The binder covers a surface made of two helices and a neighboring pair of strands on a helix-turn-helix protein from Paenibacillus. The helices expose proline, glycine and aromatic rings flanked by lysines, while the strands offer a backbone edge and a small hydrophobic patch among charged side chains.

The target sequence is: MSHPLSINLEQQKLLASALRVKLLHALKDTPRTVKQISVQLEETPGNVHYHLKRLLEGKLVEIVETRELNGIVEKYYKSVATVFHSRSHPRPGVETRLLLSAEEALQLKQEFVELLGKWEERTSLRKREPDHRDLLINVDIVPAEEGH

The starting design, a minibinder of 94 residues, is: NINVKNIKLKAPPKSEKITPKEVADKVRAEIEKNVDAESITISAEKSRDGDDYYLSADADVKLKSGQKLDLFIFFEFDEKTGTYSQTDFHPEEQ

Computed backbone of the complex, before any changes:
Amino acid sequence: MSHPLSINLEQQKLLASALRVKLLHALKDTPRTVKQISVQLEETPGNVHYHLKRLLEGKLVEIVETRELNGIVEKYYKSVATVFHSRSHPRPGVETRLLLSAEEALQLKQEFVELLGKWEERTSLRKREPDHRDLLINVDIVPAEEGH
Amino acid sequence: NINVKNIKLKAPPKSEKITPKEVADKVRAEIEKNVDAESITISAEKSRDGDDYYLSADADVKLKSGQKLDLFIFFEFDEKTGTYSQTDFHPEEQ
Repeated sequence: MSHPLSINLEQQKLLASALRVKLLHALKDTPRTVKQISVQLEETPGNVHYHLKRLLEGKLVEIVETRELNGIVEKYYKSVATVFHSRSHPRPGVETRLLLSAEEALQLKQEFVELLGKWEERTSLRKREPDHRDLLINVDIVPAEEGH
Repeated sequence: NINVKNIKLKAPPKSEKITPKEVADKVRAEIEKNVDAESITISAEKSRDGDDYYLSADADVKLKSGQKLDLFIFFEFDEKTGTYSQTDFHPEEQ
């Protein structure tokens, strides 16, 4: 059964880059070339090309058109529609589907609690710096839609 | 173990006629000089965007230590010199 608007953990790692997120949004509605993206985002062609290649490998963007001149190809990129689940949805984030026993689900929940507790303790006495942000972290573990 | 950010690759010689295969060969040689590679899988590509012309090379490197690297090298055609020059380099540990 297809379940739209989800990304896997590998794709989530790709979204950890602010620049790659900007690239995805620049490619949401209109296919663009490296040069067009470079101008829009004020990035070098090499940096844009590198991140597009990573997004292509992660299947978060695709090449939707090519044009050829003298055997040399010009590529037009566009974001895959499902990538915007976490950016345009009221609950931003990443989804994955796991087939777990009840015991495994409880263990996973405990691991998240331990991870968040570790970060809370690590930062609890920290002096605020200008680059710090006050973040609210929410982890939802819910039954997926049933498929028969 | 190699610190990925200390890997330095030389740009290929300036040449108006350099091909993707020649770029891949030069990049392979530079990797072999800088790290103790067990295997190198490399590809290079020539592309354009309007009047701008590009070469890129991707290398997957497995070091004898077991460490794995992704290396990306990018070249732009410089109309003033009539040759490609390296304008970007992204080393990344896998």

Four binder strands face this surface. Strand 1 runs beside target residues Ile72 to Lys75, and strands 2 to 4 lie across the target's helical stretch from Pro45 to Arg54. All structures here are predicted, and every change in binding is a computer's assessment of them rather than a measurement. Each round mutates the best design so far.

Round 1 tries R48F+D88N. Binder Arg48, on strand 1, rests on target Leu69 and Ile72, forms a salt bridge with Glu74 and hydrogen-bonds to the backbone of Ile72 and Val73. Binder Asp88, on strand 4, touches target Gly46 and bonds to the Asn47 backbone. The pair is predicted to diminish binding and is dropped. Both new side chains keep the packing but lose the polar links, which suggests that hydrophobic contact cannot replace them.

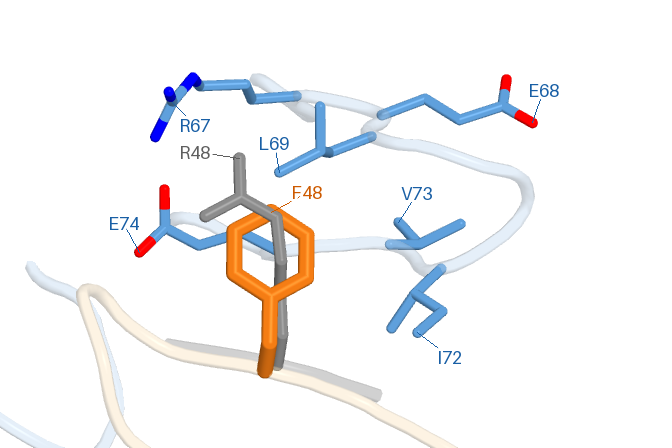
R48F is shown near target Leu69, Ile72, Val73 and Glu74, with the old side chain gray, the new one orange and target residues blue. Each close-up shows one of several predicted models, with close polar atoms joined by dashes; the discussion ignores those that don't recur across predictions.

Round 2 makes Y54K on strand 2, where the tyrosine lies against target Pro45. This is predicted to be very harmful. The lysine only grazes the proline, and binder Lys46 and Asp49 lose their packing on target Ile72 and Thr33, respectively. A flexible, charged chain is probably a poor substitute for a flat ring against proline.

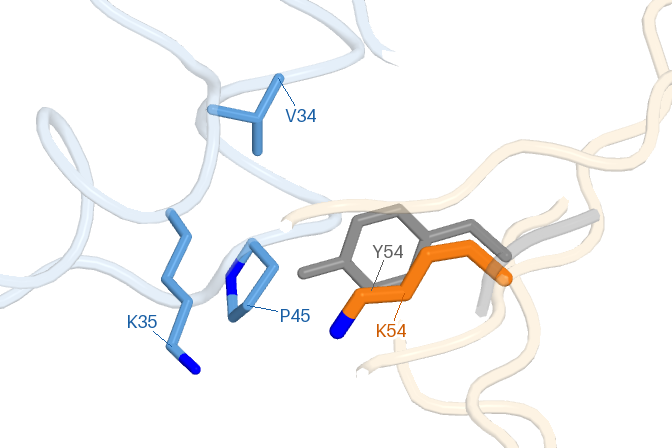
Y54K is shown with target Val34, Lys35 and Pro45.

In round 3, E45L replaces a strand 1 glutamate that forms a salt bridge with target Lys75. The mutation is predicted to diminish binding sharply. The model cannot place this binder reliably, so its new contacts are unknown. Leucine cannot pair with a charge, which makes the missing salt bridge a plausible cause.

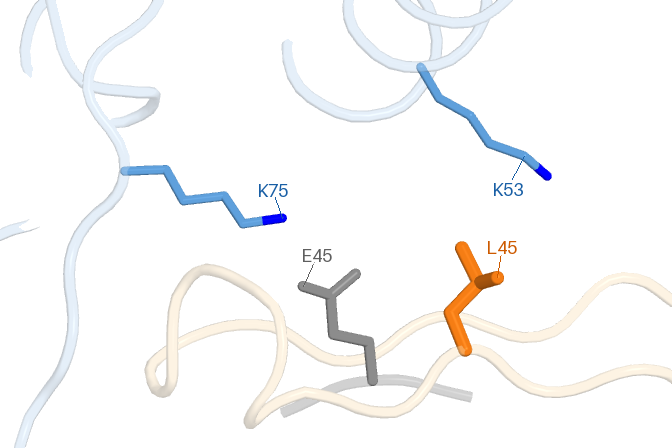
E45L is shown with target Lys53 and Lys75.

Round 4 combines Y54W+D70E. Binder Tyr54 covers target Pro45, and binder Asp70, on strand 3, just reaches target Arg54. The combination is predicted to be harmless, but offers no gain and is not kept. Tryptophan covers target Pro45 and Val34, while the glutamate finds no lasting partner. Set beside Y54K, this suggests that position 54 suits an aromatic ring of either size.

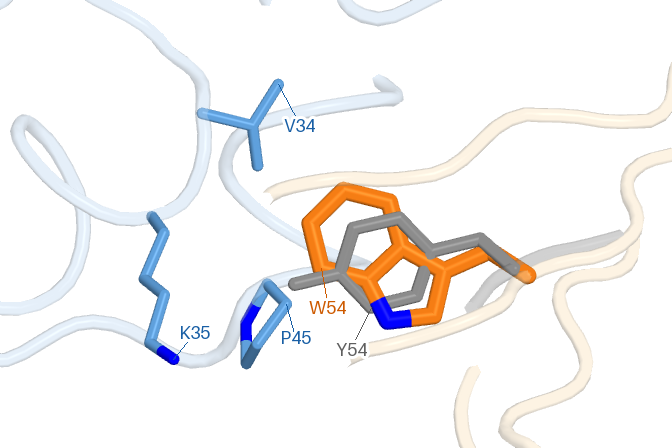
Y54W is shown with target Val34, Lys35 and Pro45.

Round 5 alters strand 3 with F72I+E76R. Binder Phe72 sits against target His49, Tyr50 and Lys53, and binder Glu76 against Pro45. Together the mutations are predicted to diminish binding greatly. The isoleucine no longer reaches target His49, the arginine makes no stable contact, and binder Asp70 comes close to the like-charged target Glu57. Lost packing and repulsion may both contribute, and neither mutation can be blamed alone.

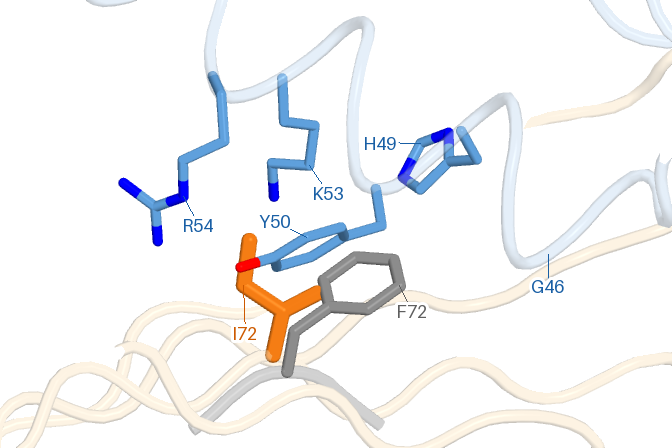
F72I is shown with target His49, Tyr50, Lys53 and Arg54.

Round 6 moves to strand 4 with D88Q+E92M. Binder Asp88 hydrogen-bonds to the backbone of target Asn47, and binder Glu92 to target Tyr50. The change is predicted to be harmful. Glutamine bonds to target Thr44 instead, methionine merely leans on Tyr50, and binder Phe72 slips off target Lys53. The new contacts apparently do not repay the loss of the old ones.

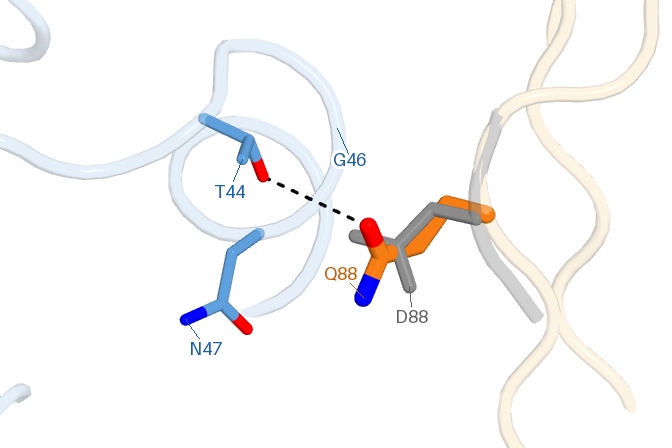
D88Q is shown with target Thr44, Gly46 and Asn47.

In round 7, E92D shortens the binder side chain that bonds to target Tyr50. It is predicted to leave binding about the same, so the starting design stays. The aspartate only brushes target Tyr50 and Arg54, implying that this hydrogen bond is dispensable, at least while the negative charge remains.

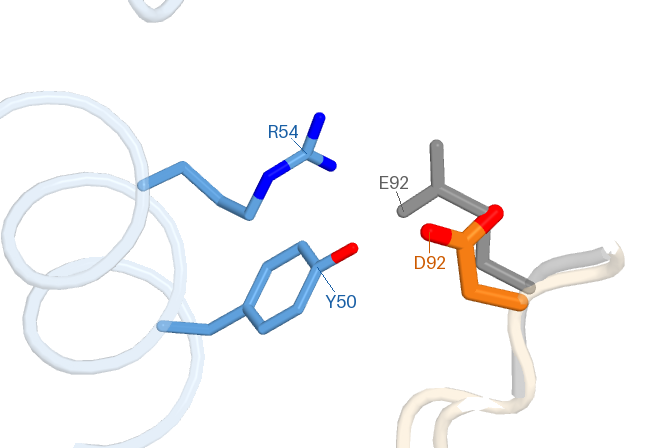
E92D is shown with target Tyr50 and Arg54.

Round 8 tests F74S on strand 3, where the phenylalanine spans target Pro45, Gly46 and His49. The mutation is predicted to diminish binding. Serine retains only a faint contact with Gly46. Because glycine has no side chain, it leaves a hollow on the helix that a large ring probably fills much better.

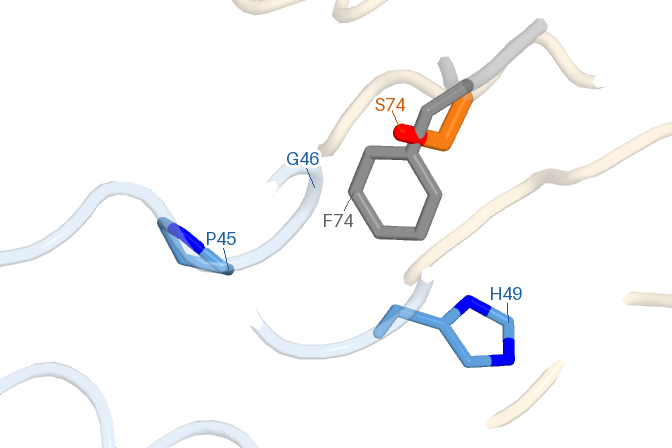
F74S is shown with target Pro45, Gly46 and His49.

Round 9 makes H90S on strand 4, replacing a histidine that hydrogen-bonds to target Asn47 and rests on Tyr50. This is predicted to be harmful. Serine loses the bond and hardly reaches the tyrosine, while binder Phe72 loses its contact with target Lys53 and binder Glu92 its bond to Tyr50. Histidine likely fits because it supplies both a ring and a polar group.

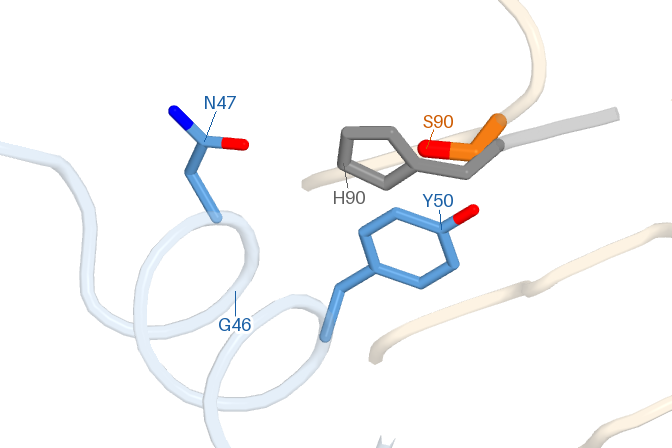
H90S is shown with target Gly46, Asn47 and Tyr50.

Round 10 introduces S47T+P91G. Binder Ser47, on strand 1, lightly touches target His49, Ile72 and Val73, while binder Pro91, on strand 4, has no consistent contact. The pair is predicted to boost binding and gives the new best design so far. Threonine adds only a glancing contact with target Lys75, glycine adds none, and binder Phe72 leaves target Lys53. These contacts do not explain the gain. Threonine's preference for strands or the removal of a strand-distorting proline could be responsible.

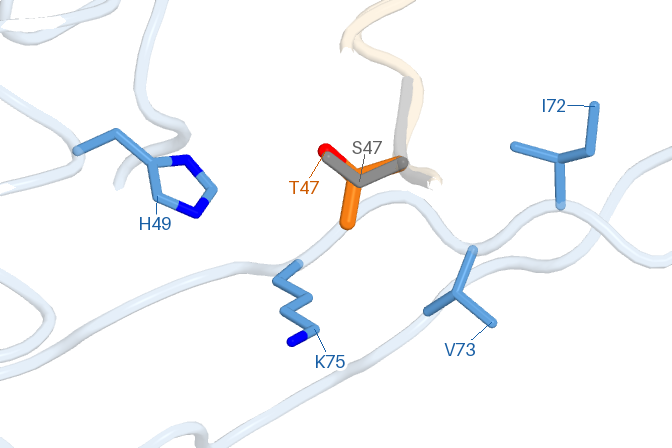
S47T is shown with target His49, Ile72, Val73 and Lys75.

Round 11 adds D49S to that design. Binder Asp49, on strand 1, hydrogen-bonds to target Thr33 and the backbone of Val34 and Lys35, and lies near the negative Glu74. The mutation is predicted to be helpful and is carried forward with S47T+P91G. Serine holds on to target Lys35 alone, but binder Asp52 now packs against that lysine too, and binder Tyr54 reaches target Val34. Relief of charge repulsion and closer packing plausibly outweigh the lost hydrogen bonds.

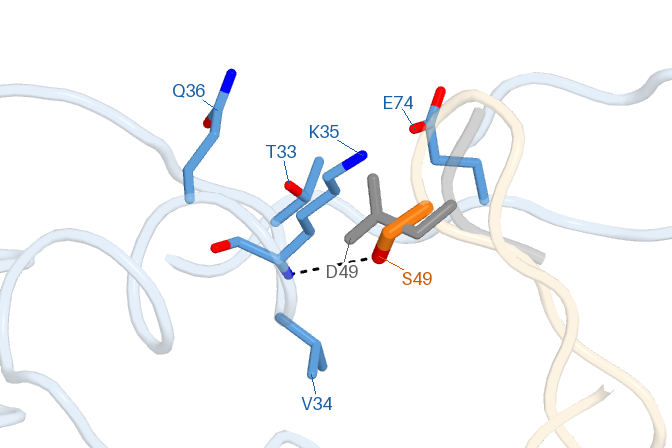
D49S is shown with target Thr33, Val34, Lys35 and Glu74.

Round 12 tries D88N alone. In the best design so far, binder Asp88 touches target Gly46 and bonds to Thr44 and the Asn47 backbone. The swap is predicted to be harmless, with no benefit, and is not adopted. Asparagine keeps only the Gly46 contact, so those bonds seem to matter little. This points to R48F as the likelier cause of the loss in round 1, although the surrounding design has since changed.

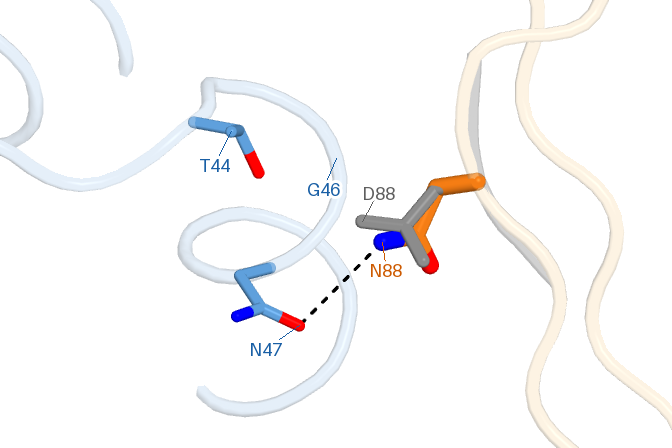
D88N is shown with target Thr44, Gly46 and Asn47.

Round 13 makes N6D+K10V at two binder loop positions that have no regular contact with the target. Binding is predicted to be essentially unchanged, and neither mutation is kept. The new side chains also stay clear of the target, which probably explains why altering their charge does so little.

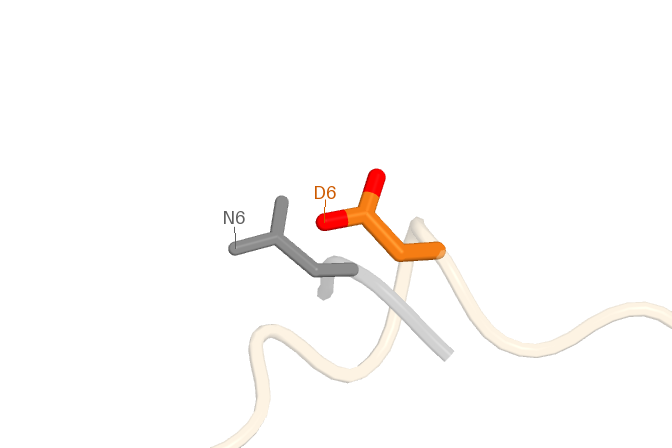
N6D is shown, with no target residue close enough to draw.

In round 14, F77L changes a strand 3 residue that does not steadily engage the target. It is predicted to be neither helpful nor harmful and is set aside. Leucine likewise finds no partner, suggesting that a ring on this strand matters for binding mainly when it meets the target.

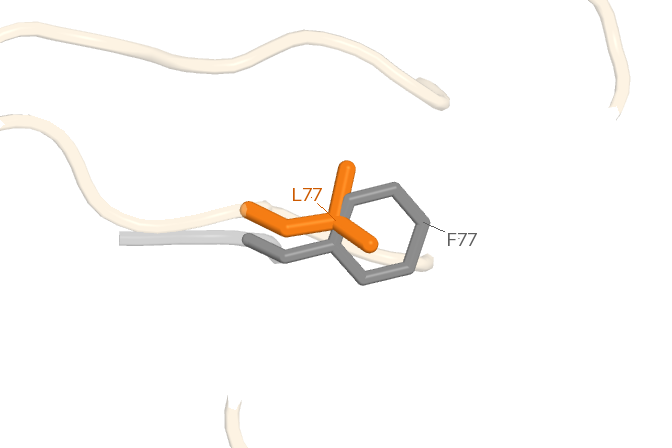
F77L is shown, with no target residue near enough to appear.

Round 15 tests T47V, where the binder's threonine skims target His49, Ile72, Val73 and Lys75. Exchanging its hydroxyl for a methyl is predicted to diminish binding. Valine presses on target His49, and binder Glu45 gains links to His49 and Lys53, but binder Tyr54 and Asp58 lose their packing on target Val34 and Lys53, respectively. Since valine also favors strands, the hydroxyl shared by serine and threonine may help the binder sit properly.

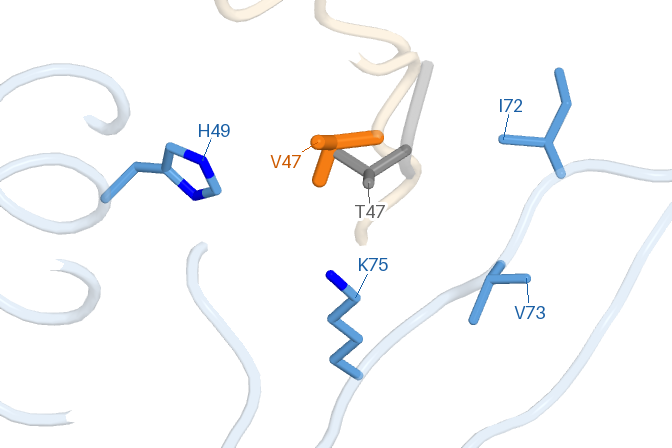
T47V is shown with target His49, Ile72, Val73 and Lys75.

Round 16 applies R48Q+D58N. Binder Arg48 forms a salt bridge with target Glu74, and binder Asp58, on strand 2, forms one with target Lys53. The pair is predicted to be harmful. Glutamine still meets target Leu69, Ile72 and the Val73 backbone, and asparagine still touches Lys53, but both salt bridges disappear. Charge pairing therefore seems to matter, though the share of each bridge is unresolved.

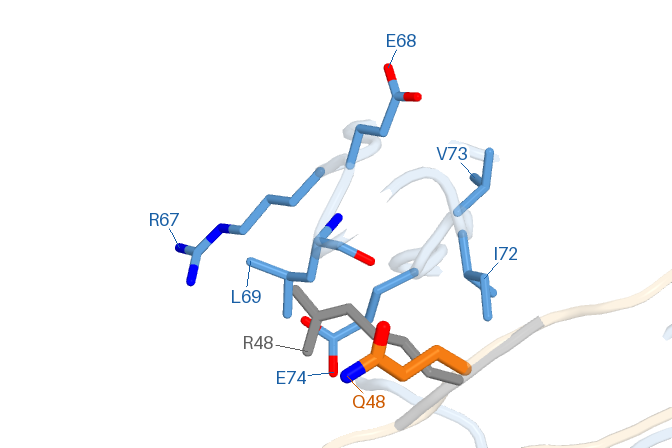
R48Q is shown with target Leu69, Ile72, Val73 and Glu74.

Round 17 makes F74T, replacing the binder ring that covers target Pro45, Gly46 and His49. This is predicted to diminish binding severely. Threonine contacts only Gly46, binder Tyr54 and Glu76 come away from target Val34 and Pro45, respectively, and binder Asp58 nears the like-charged target Glu57. As with serine, a small polar side chain appears unable to cover the patch, and here the disturbance spreads further.

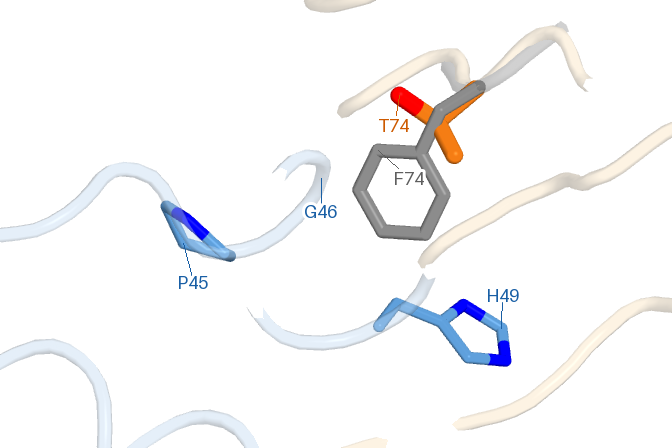
F74T is shown with target Pro45, Gly46 and His49.

The best design overall carries S47T+D49S+P91G. Its interface is modelled with confidence, and it is predicted to bind better than the starting design.

Its sequence is: NINVKNIKLKAPPKSEKITPKEVADKVRAEIEKNVDAESITISAEKTRSGDDYYLSADADVKLKSGQKLDLFIFFEFDEKTGTYSQTDFHGEEQ

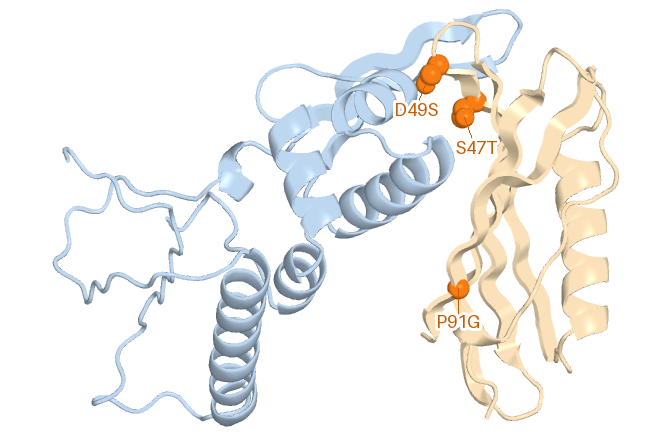
The whole final complex is shown with the target pale blue, the binder pale orange and the side chains that differ from the start as orange spheres.

Against this target, the predictions favor a sheet that lays rings over the helical surface. The clearest cases are binder Phe74 over target Pro45, Gly46 and His49, an aromatic at binder position 54 against target Pro45, and binder His90 at target Asn47 and Tyr50. Binder Phe72 and Glu76 also look worth keeping, although they were changed only together. Around this center, the predictions favor complementary charges: binder Glu45 for target Lys75 and, on the evidence of paired mutations, binder Arg48 for target Glu74 and binder Asp58 for target Lys53.

On strand 1, the preferred small residues are threonine at position 47, introduced together with glycine at 91, and a neutral serine at 49. Binder positions 88 and 92 tolerate conservative substitutions. The predictions argue against replacing the interface rings with small or charged side chains, stripping out the salt bridges, putting valine at position 47, or placing an acid at position 49 beside the target's Glu74.